# Nanobody edits against a Spirochaetales ferredoxin domain

A glycine flanked by two arginines marked the centre of this site, on a strand of the (2Fe-2S) ferredoxin domain-containing protein from a Spirochaetales bacterium. The binder was a nanobody (VHH) of 126 residues, numbered here sequentially and not by an antibody scheme. Every structure and every effect on binding described below was computed, and none was measured.

Target sequence: MNGRKIVIEVCMGSSCFSRGNKRNLELLQEYLRQENLEHLVDLRGRLCSGSCKKGPNITIDGHLYSGVTPSLLKTLLETLRNGKGTEHG

Starting nanobody: QVQLQESGGGLVQAGGSLRLSCAASGNSISIYTMGWYRQAPGKERELVASIKSRGFSLYADSVKGRFTISRDNAKNTVYLQMNSLKPEDTAVYYCAAVLDSDEYVPPTDEKEYPYWGQGTQVTVSS

Predicted starting complex, target first:
């Protein structure tokens, strides 16, 4: 494996997708492209079973975040950028 | 036009790992969305993982971080790395392809995939 990437997993179950993760996925892709972070992140979808009570859900590096709004997503991505930019070079 | 051949199946103990390969011929996989499906005895075929030409991958909930799909366009091959295998992963695994579209999410319905391999058997013993 060519260096370790941070895995971001977006719940694509119909509940999470309709409640905001379609938009969140678009924002994720745009942010990673604009900040030149695409090579540091393995962006994935998962077809969850639809039990997303606190959705929309996104997992970053194994940690689950529930109820993800665009503002929370931007905060999480900024934190990721600051930490990963130091390691990535 | 693309022809697909799976390999790498076999018998493995629970907790083990296997790497499946899908070699393509007749066309470059660089223009295709590629997928892995599986069918256990008495069950309908189900999506395991799929990957767009640009690298976005989609996984079934049942494989929950245990499987990884990848592509190597230079070798015209798609892989499925299967870790932490369970008896319920026992199935025939099929490689599938469809021309890439403008949609950012790969199709999940098997009817969207016109090209299929013949399958490779994976058997996980307890």
């Amino acid at each position: 494996m060519n260096g370790r990437k941070i895995v971001i997993e977006v719940c694509m179950g119909s509940s999470c997708f309709s409640r905001g993760n379609k938009r969140n996925l678009e924002l994720l892709q745009e942010y990673l492209r604009q900040e030149n972070l695409e090579h540091l992140v393995d962006l994935r979808g998962r077809l969850c079973s639809g039990s997303c009570k606190k959705g929309p859900n996104i997992t970053i590096d194994g940690h689950l975040y529930s109820g993800v709004t665009p503002s929370l997503l931007k905060t999480l991505l900024e934190t990721l950028r600051n930490g990963k930019g130091t390691e990535h070079g | 036009q693309v022809q697909l051949q799976e390999s790498g199946g076999g018998l493995v103990q629970a907790g083990g790992s296997l790497r499946l390969s899908c070699a393509a011929s007749g066309n470059s996989i660089s223009i295709y969305t590629m997928g892995w499906y599986r069918q256990a005895p008495g069950k309908e075929r189900e999506l395991v993982a799929s990957i767009k030409s640009r690298g976005f991958s989609l996984y079934a909930d049942s494989v929950k971080g245990r499987f990884t799909i990848s592509r190597d366009n230079a070798k015209n091959t798609v892989y499925l790395q299967m870790n932490s295998l369970k008896p319920e992963d026992t199935a025939v695994y099929y490689c599938a392809a469809v021309l890439d579209s403008d949609e950012y999410v790969p199709p999940t319905d098997e009817k969207e995939y016109p090209y299929w391999g013949q399958g490779t058997q994976v058997t996980v013993s307890s």

In the starting model, the nanobody's CDR2 paired with that strand. Its Ser57 and Tyr59 made backbone hydrogen bonds to target Gly45, while Tyr59 and framework Asp61 did the same with target Leu47. Asp61 also formed a salt bridge with target Arg46. Binder Phe56 and Leu58 packed alongside, and CDR3 placed Val105 on target Met12 and Thr108 on target Leu47.

All edits were made in the nanobody. Each variant was built from the best design so far, the incumbent, and compared with it.

## The CDR2 strand and nearby CDR3

Serine 57 to aspartate, together with tyrosine 104 to leucine, was strongly disfavored by the calculation. Ser57 had bonded to target Gly45 through its backbone, and Tyr104 in CDR3 had only grazed target Glu26 and Gln29. The variant could not be placed on the target with confidence. Aspartate is a poor strand former and may have disturbed the pairing, but the two edits could not be separated.

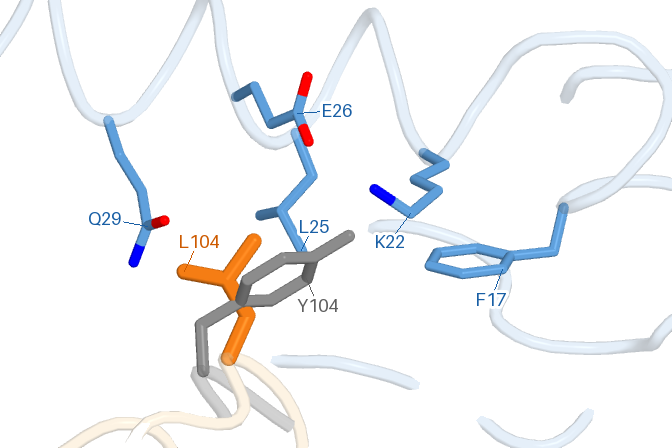
Tyrosine 104 to leucine near target Leu25, Glu26 and Gln29, with the old side chain in gray, the new one in orange and target residues in blue. These views use one predicted model apiece and draw its polar contacts as dashes; the text goes by what most predictions agree on, which may be fewer bonds.

Combining serine 57 to arginine with leucine 58 to aspartate was predicted to impair binding severely. Leu58 had rested against target Met12, Gly45, Arg46 and Leu47, and the variant had no reliable pose. Aspartate would have put a charge against the greasy methionine and leucine, while arginine at 57 would have brought bulk and like charge near target Arg44. Either could have contributed.

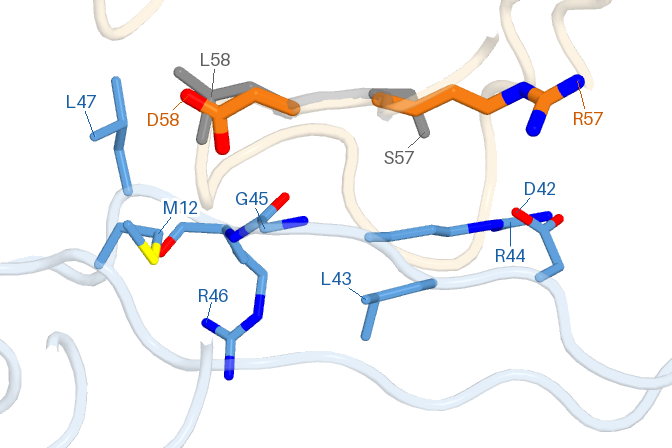
Serine 57 to arginine and leucine 58 to aspartate, laid onto the earlier pose beside target Met12 and the strand from Asp42 to Leu47.

The calculation also disfavored leucine 58 to serine with tyrosine 59 to serine, though less heavily. Ser59 kept the backbone bonds to target Gly45 and Leu47 but lacked the tyrosine's packing on Arg44. Ser58 still touched target Met12 and Gly45 but no longer Arg46 or Leu47, and binder Phe56 picked up a contact with Met12. The strand pairing thus survived, and the cost probably came from the thinner side-chain packing around it.

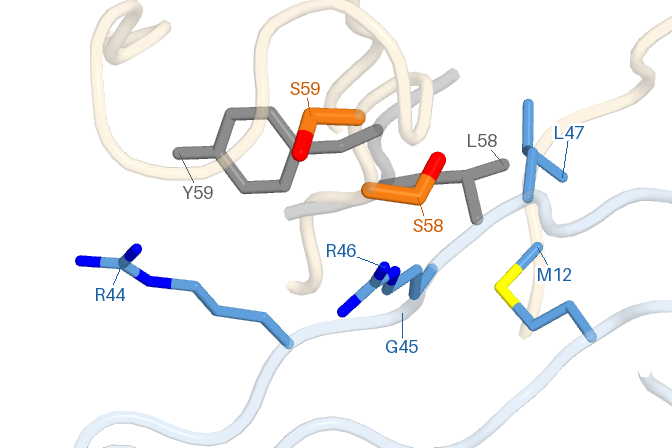
Leucine 58 to serine and tyrosine 59 to serine, with target Met12, Arg44, Gly45, Arg46 and Leu47.

Leucine 58 to proline, paired with aspartate 102 to serine, was predicted to improve binding, and this variant became the incumbent. Pro58 kept the nonpolar contacts with target Met12 and Leu47 while giving up Gly45 and Arg46. Binder Phe56 gained Met12, and binder Arg54 came to lie against target Arg33 despite their like charges. Position 102 in CDR3 made no steady contact in either form. Proline may have stiffened CDR2 in a suitable shape, although this variant alone could not assign the gain to one edit.

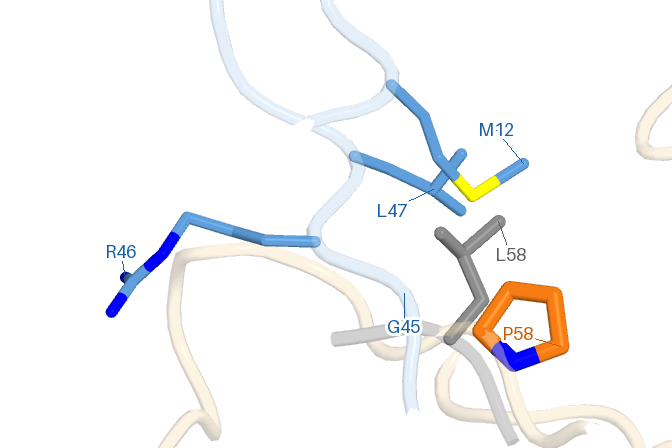
Leucine 58 to proline, with target Met12, Gly45, Arg46 and Leu47.

## The aromatic side chains of CDR2 and CDR3

A variant carrying tyrosine 104 to asparagine and threonine 108 to tyrosine was heavily disfavored by the calculation. In the new incumbent, Tyr104 lay along a target helix, packing on Glu26, Gln29 and Glu30, with a hydrogen bond from its backbone to Gln29 and another hydrogen bond to Glu30. Thr108 sat on target Leu47. No dependable pose emerged after the edits. Asparagine may have been too short to cover the helix, or tyrosine too large for position 108.

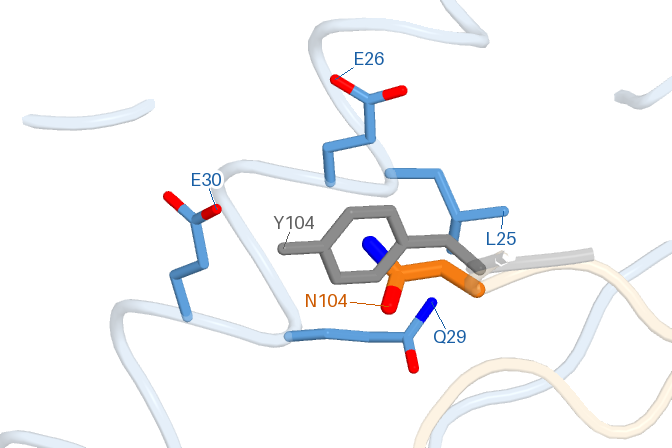
Tyrosine 104 to asparagine, superposed on the earlier pose near target Leu25, Glu26, Gln29 and Glu30.

Predicted binding was greatly impaired by phenylalanine 56 to valine with serine 57 to asparagine. Phe56 had reached across target Met12, Leu25, Gln29, Leu43, Arg44 and Gly45, spanning the strand and the helix. Ser57 by now paired with the backbone of target Leu43 as well as Gly45. The variant's placement was uncertain. Valine, though hydrophobic, probably could not fill the ring's space, and asparagine may have added a cost of its own.

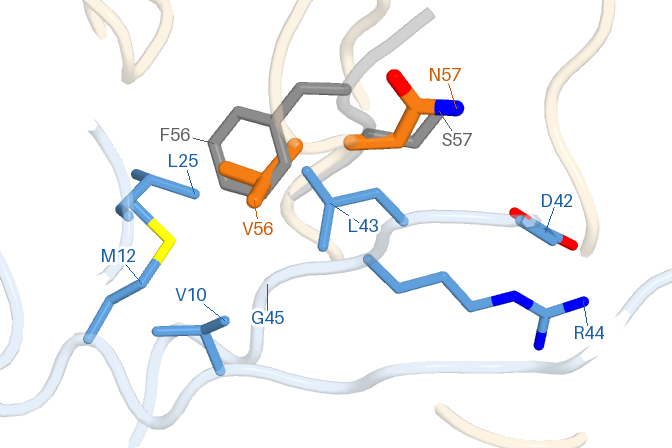
Phenylalanine 56 to valine and serine 57 to asparagine, laid onto the earlier pose with target Met12, Leu25, Leu43, Arg44 and Gly45.

Tyrosine 59 to tryptophan and valine 105 to tryptophan, made together, were sharply disfavored by the calculation. Tyr59 had packed on target Arg44 while holding its backbone bonds, and Val105 had nestled against target Met12 and Phe17. With the tryptophans, no convincing complex was found. One or both large rings may have crowded the interface.

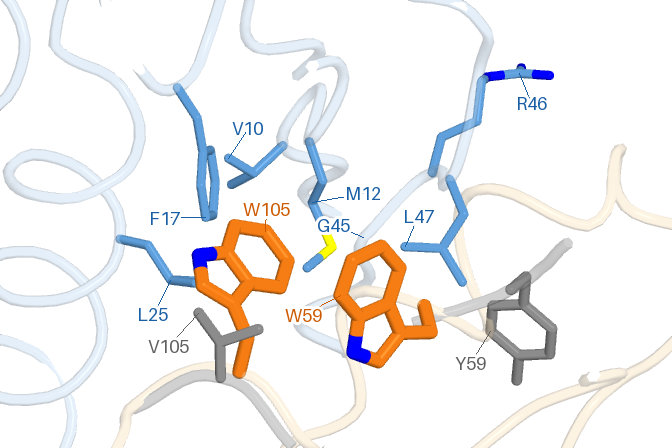
Tyrosine 59 to tryptophan and valine 105 to tryptophan, set on the earlier pose near target Met12, Phe17, Gly45 and Leu47.

On its own, phenylalanine 56 to asparagine was predicted to impair binding by a wide margin. The ring's broad contact with target Met12, Leu25, Leu43 and their neighbours gave way to a model with no trustworthy pose. A short, polar amide is a poor match for such a nonpolar patch. This single edit suggested that Phe56 served as a hydrophobic anchor.

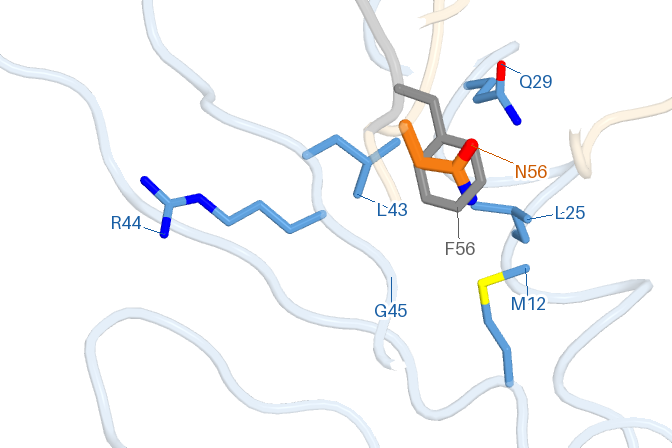
Phenylalanine 56 to asparagine, overlaid on the earlier pose among target Met12, Leu25, Gln29, Leu43, Arg44 and Gly45.

The single edit tyrosine 59 to phenylalanine was strongly disfavored by the calculation, and no pose could be assigned with confidence. The contacts did not explain this. Tyr59 had bonded to the target only through its backbone, and phenylalanine retained a ring that could pack on target Arg44. The earlier variant with serines at 58 and 59 had even kept its pose without a ring, although it was built on the starting design.

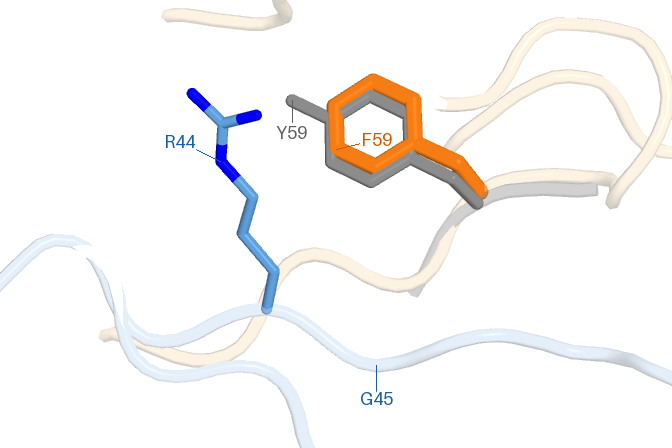
Tyrosine 59 to phenylalanine, placed on the earlier pose beside target Arg44 and Gly45.

## Loop positions outside the contact surface

Isoleucine 31 to glycine in CDR1, with glutamate 110 to aspartate in CDR3, was favored by the calculation, and both edits were carried forward. Neither position touched the target steadily before or after, so the contacts offered no explanation. An indirect effect on loop shape was possible, from either edit or both.

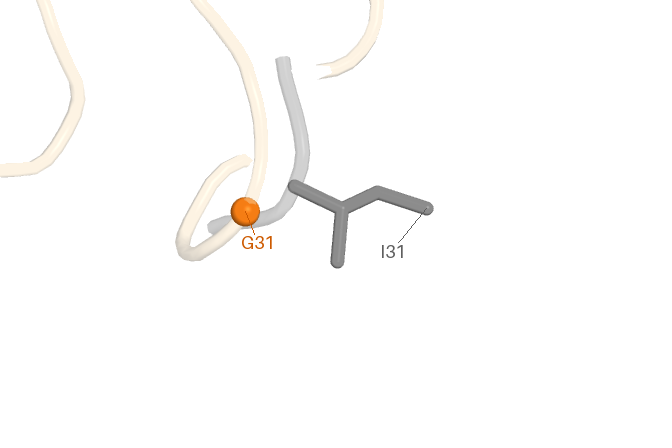
Isoleucine 31 to glycine, with no target residue close enough to be drawn.

Serine 53 to valine was predicted to improve binding, and the variant took over as incumbent. This CDR2 position had no lasting target contact with either side chain. Valine's branched side chain may have steadied the loop leading to binder Arg54 and Phe56, but nothing at the interface showed this directly.

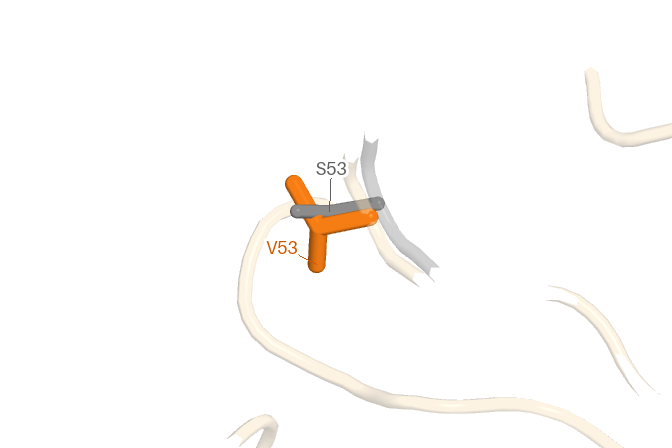
Serine 53 to valine, with no target residue within drawing distance.

## Positions 57 and 58 at the strand edge

The calculation strongly disfavored serine 57 to threonine. Thr57 kept both backbone bonds, to target Leu43 and Gly45, and the nanobody's framework Leu47 gained a contact with the target's Leu47. However, binder Phe56 lost target Gln29, and Tyr104 lost its backbone bond to Gln29 and its packing on Glu30. The extra methyl group appeared to shift the nanobody, loosening its hold on the helix while leaving the strand paired.

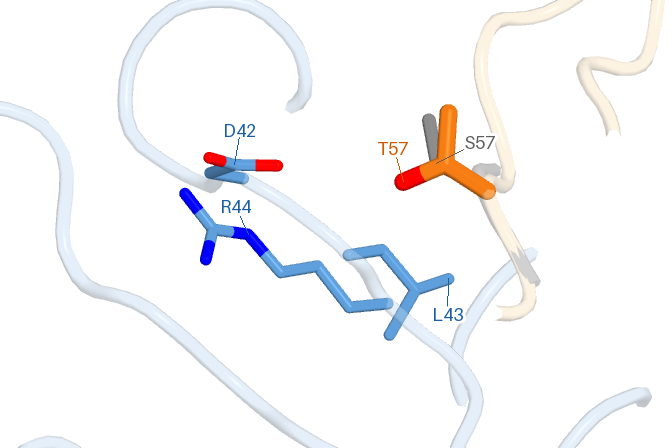
Serine 57 to threonine, beside target Asp42, Leu43 and Arg44.

Proline 58 to leucine, a return to the starting residue, was predicted to impair binding. Leucine regained target Gly45 and Arg46 in addition to Met12 and Leu47. Meanwhile binder Phe56 lost target Gln29, Asp61 stopped packing on Arg46, and Tyr104 lost its backbone bond to Gln29. This variant isolated the preference for proline, which seemed to come from seating the rest of the interface well, since leucine itself touched more of the target.

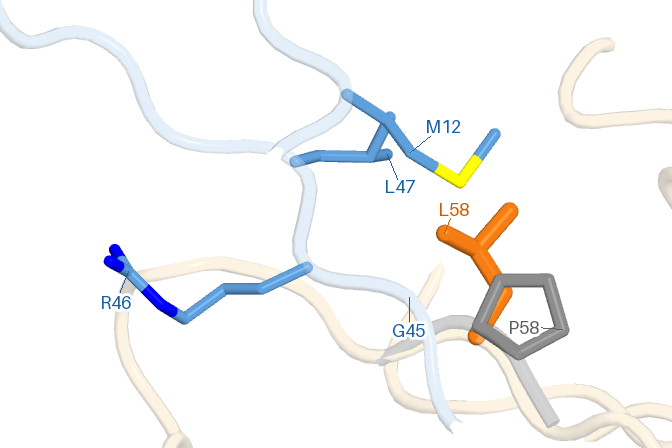
Proline 58 to leucine, against target Met12, Gly45, Arg46 and Leu47.

Together, serine 57 to threonine and proline 58 to leucine were heavily disfavored by the calculation. Leu58 again made its wider contacts, but Thr57 kept only the bond to target Gly45 and dropped that to Leu43. Binder Phe56 came away from target Met12 and Gln29, and the Tyr104 backbone bond to Gln29 was gone. Leucine evidently did not compensate for the threonine.

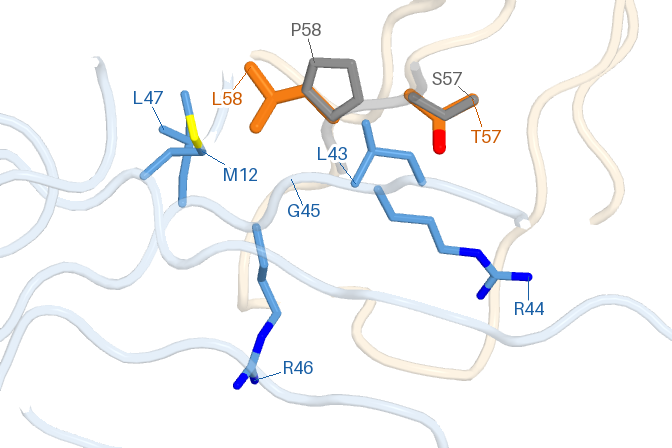
Serine 57 to threonine and proline 58 to leucine, with target Met12 and the strand from Leu43 to Leu47.

With serine 28 to leucine and serine 57 to threonine, predicted binding was again much impaired. Position 28 in CDR1 stayed clear of the target. Thr57 kept its backbone pairing and added a hydrogen bond to the backbone of target Leu43, and the Leu47 residues of the two chains met again. Yet Phe56 and Tyr104 lost the same Gln29 contacts as before, and framework Lys64 no longer packed on target Arg46. The resemblance to threonine alone pointed to position 57 as the main cause.

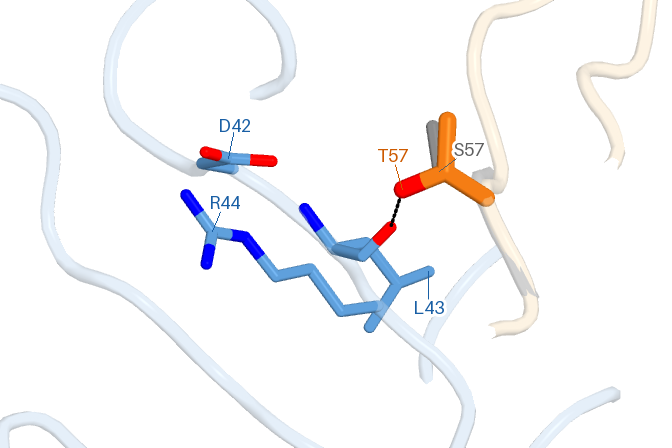
Serine 57 to threonine, shown with target Asp42, Leu43 and Arg44.

Serine 57 to threonine plus valine 105 to glycine was strongly disfavored by the calculation. Unlike the other threonine variants, this one yielded no credible pose. Glycine removed the side chain that had packed on target Met12 and Phe17, which plausibly took further support from an already loosened interface.

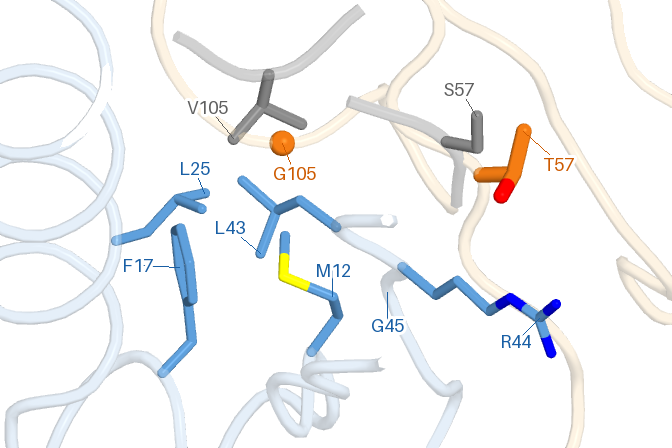
Serine 57 to threonine and valine 105 to glycine, near target Met12, Phe17, Leu25 and Leu43 to Gly45.

## The resulting interface

The best design overall was the incumbent established by serine 53 to valine. It also carried isoleucine 31 to glycine, leucine 58 to proline, aspartate 102 to serine and glutamate 110 to aspartate. Its predicted binding was far better than that of the starting nanobody, and its modelled interface was moderately confident.

Final nanobody: QVQLQESGGGLVQAGGSLRLSCAASGNSISGYTMGWYRQAPGKERELVASIKVRGFSPYADSVKGRFTISRDNAKNTVYLQMNSLKPEDTAVYYCAAVLDSSEYVPPTDDKEYPYWGQGTQVTVSS

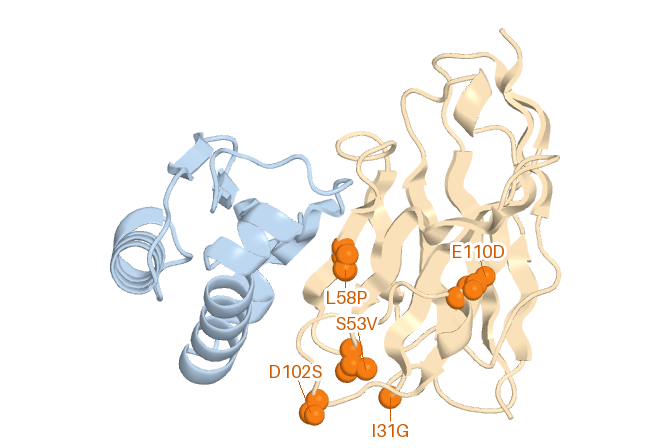
The whole final complex, with the target in pale blue, the nanobody in pale orange and the side chains that differ from the start as orange spheres.

## What the target wants from a binder

The predictions favored a binder that paired its backbone with target Leu43, Gly45 and Leu47, through positions 57, 59 and 61, while also holding the helix at Gln29. Along CDR2 they favored a large nonpolar ring at 56, a small serine at 57, proline at 58 and tyrosine at 59. Salt bridges from binder Asp61 to target Arg46 and from binder Arg54 to target Glu38 were present in the final model but were never tested by an edit.

In CDR3, the favored design kept Tyr104 on the helix, a compact hydrophobic Val105 on target Met12 and Phe17, and Thr108 on target Leu47, although these were only ever edited in pairs with another position. Outside the contact surface, valine was favored at 53, and glycine at 31 with aspartate at 110 was favored as a pair.

The calculation argued against a small polar residue at 56, enlarging 57 even by a methyl group, and removing the hydroxyl at 59. Extra contacts at an edited position were not favored when they came with a looser hold on the target helix.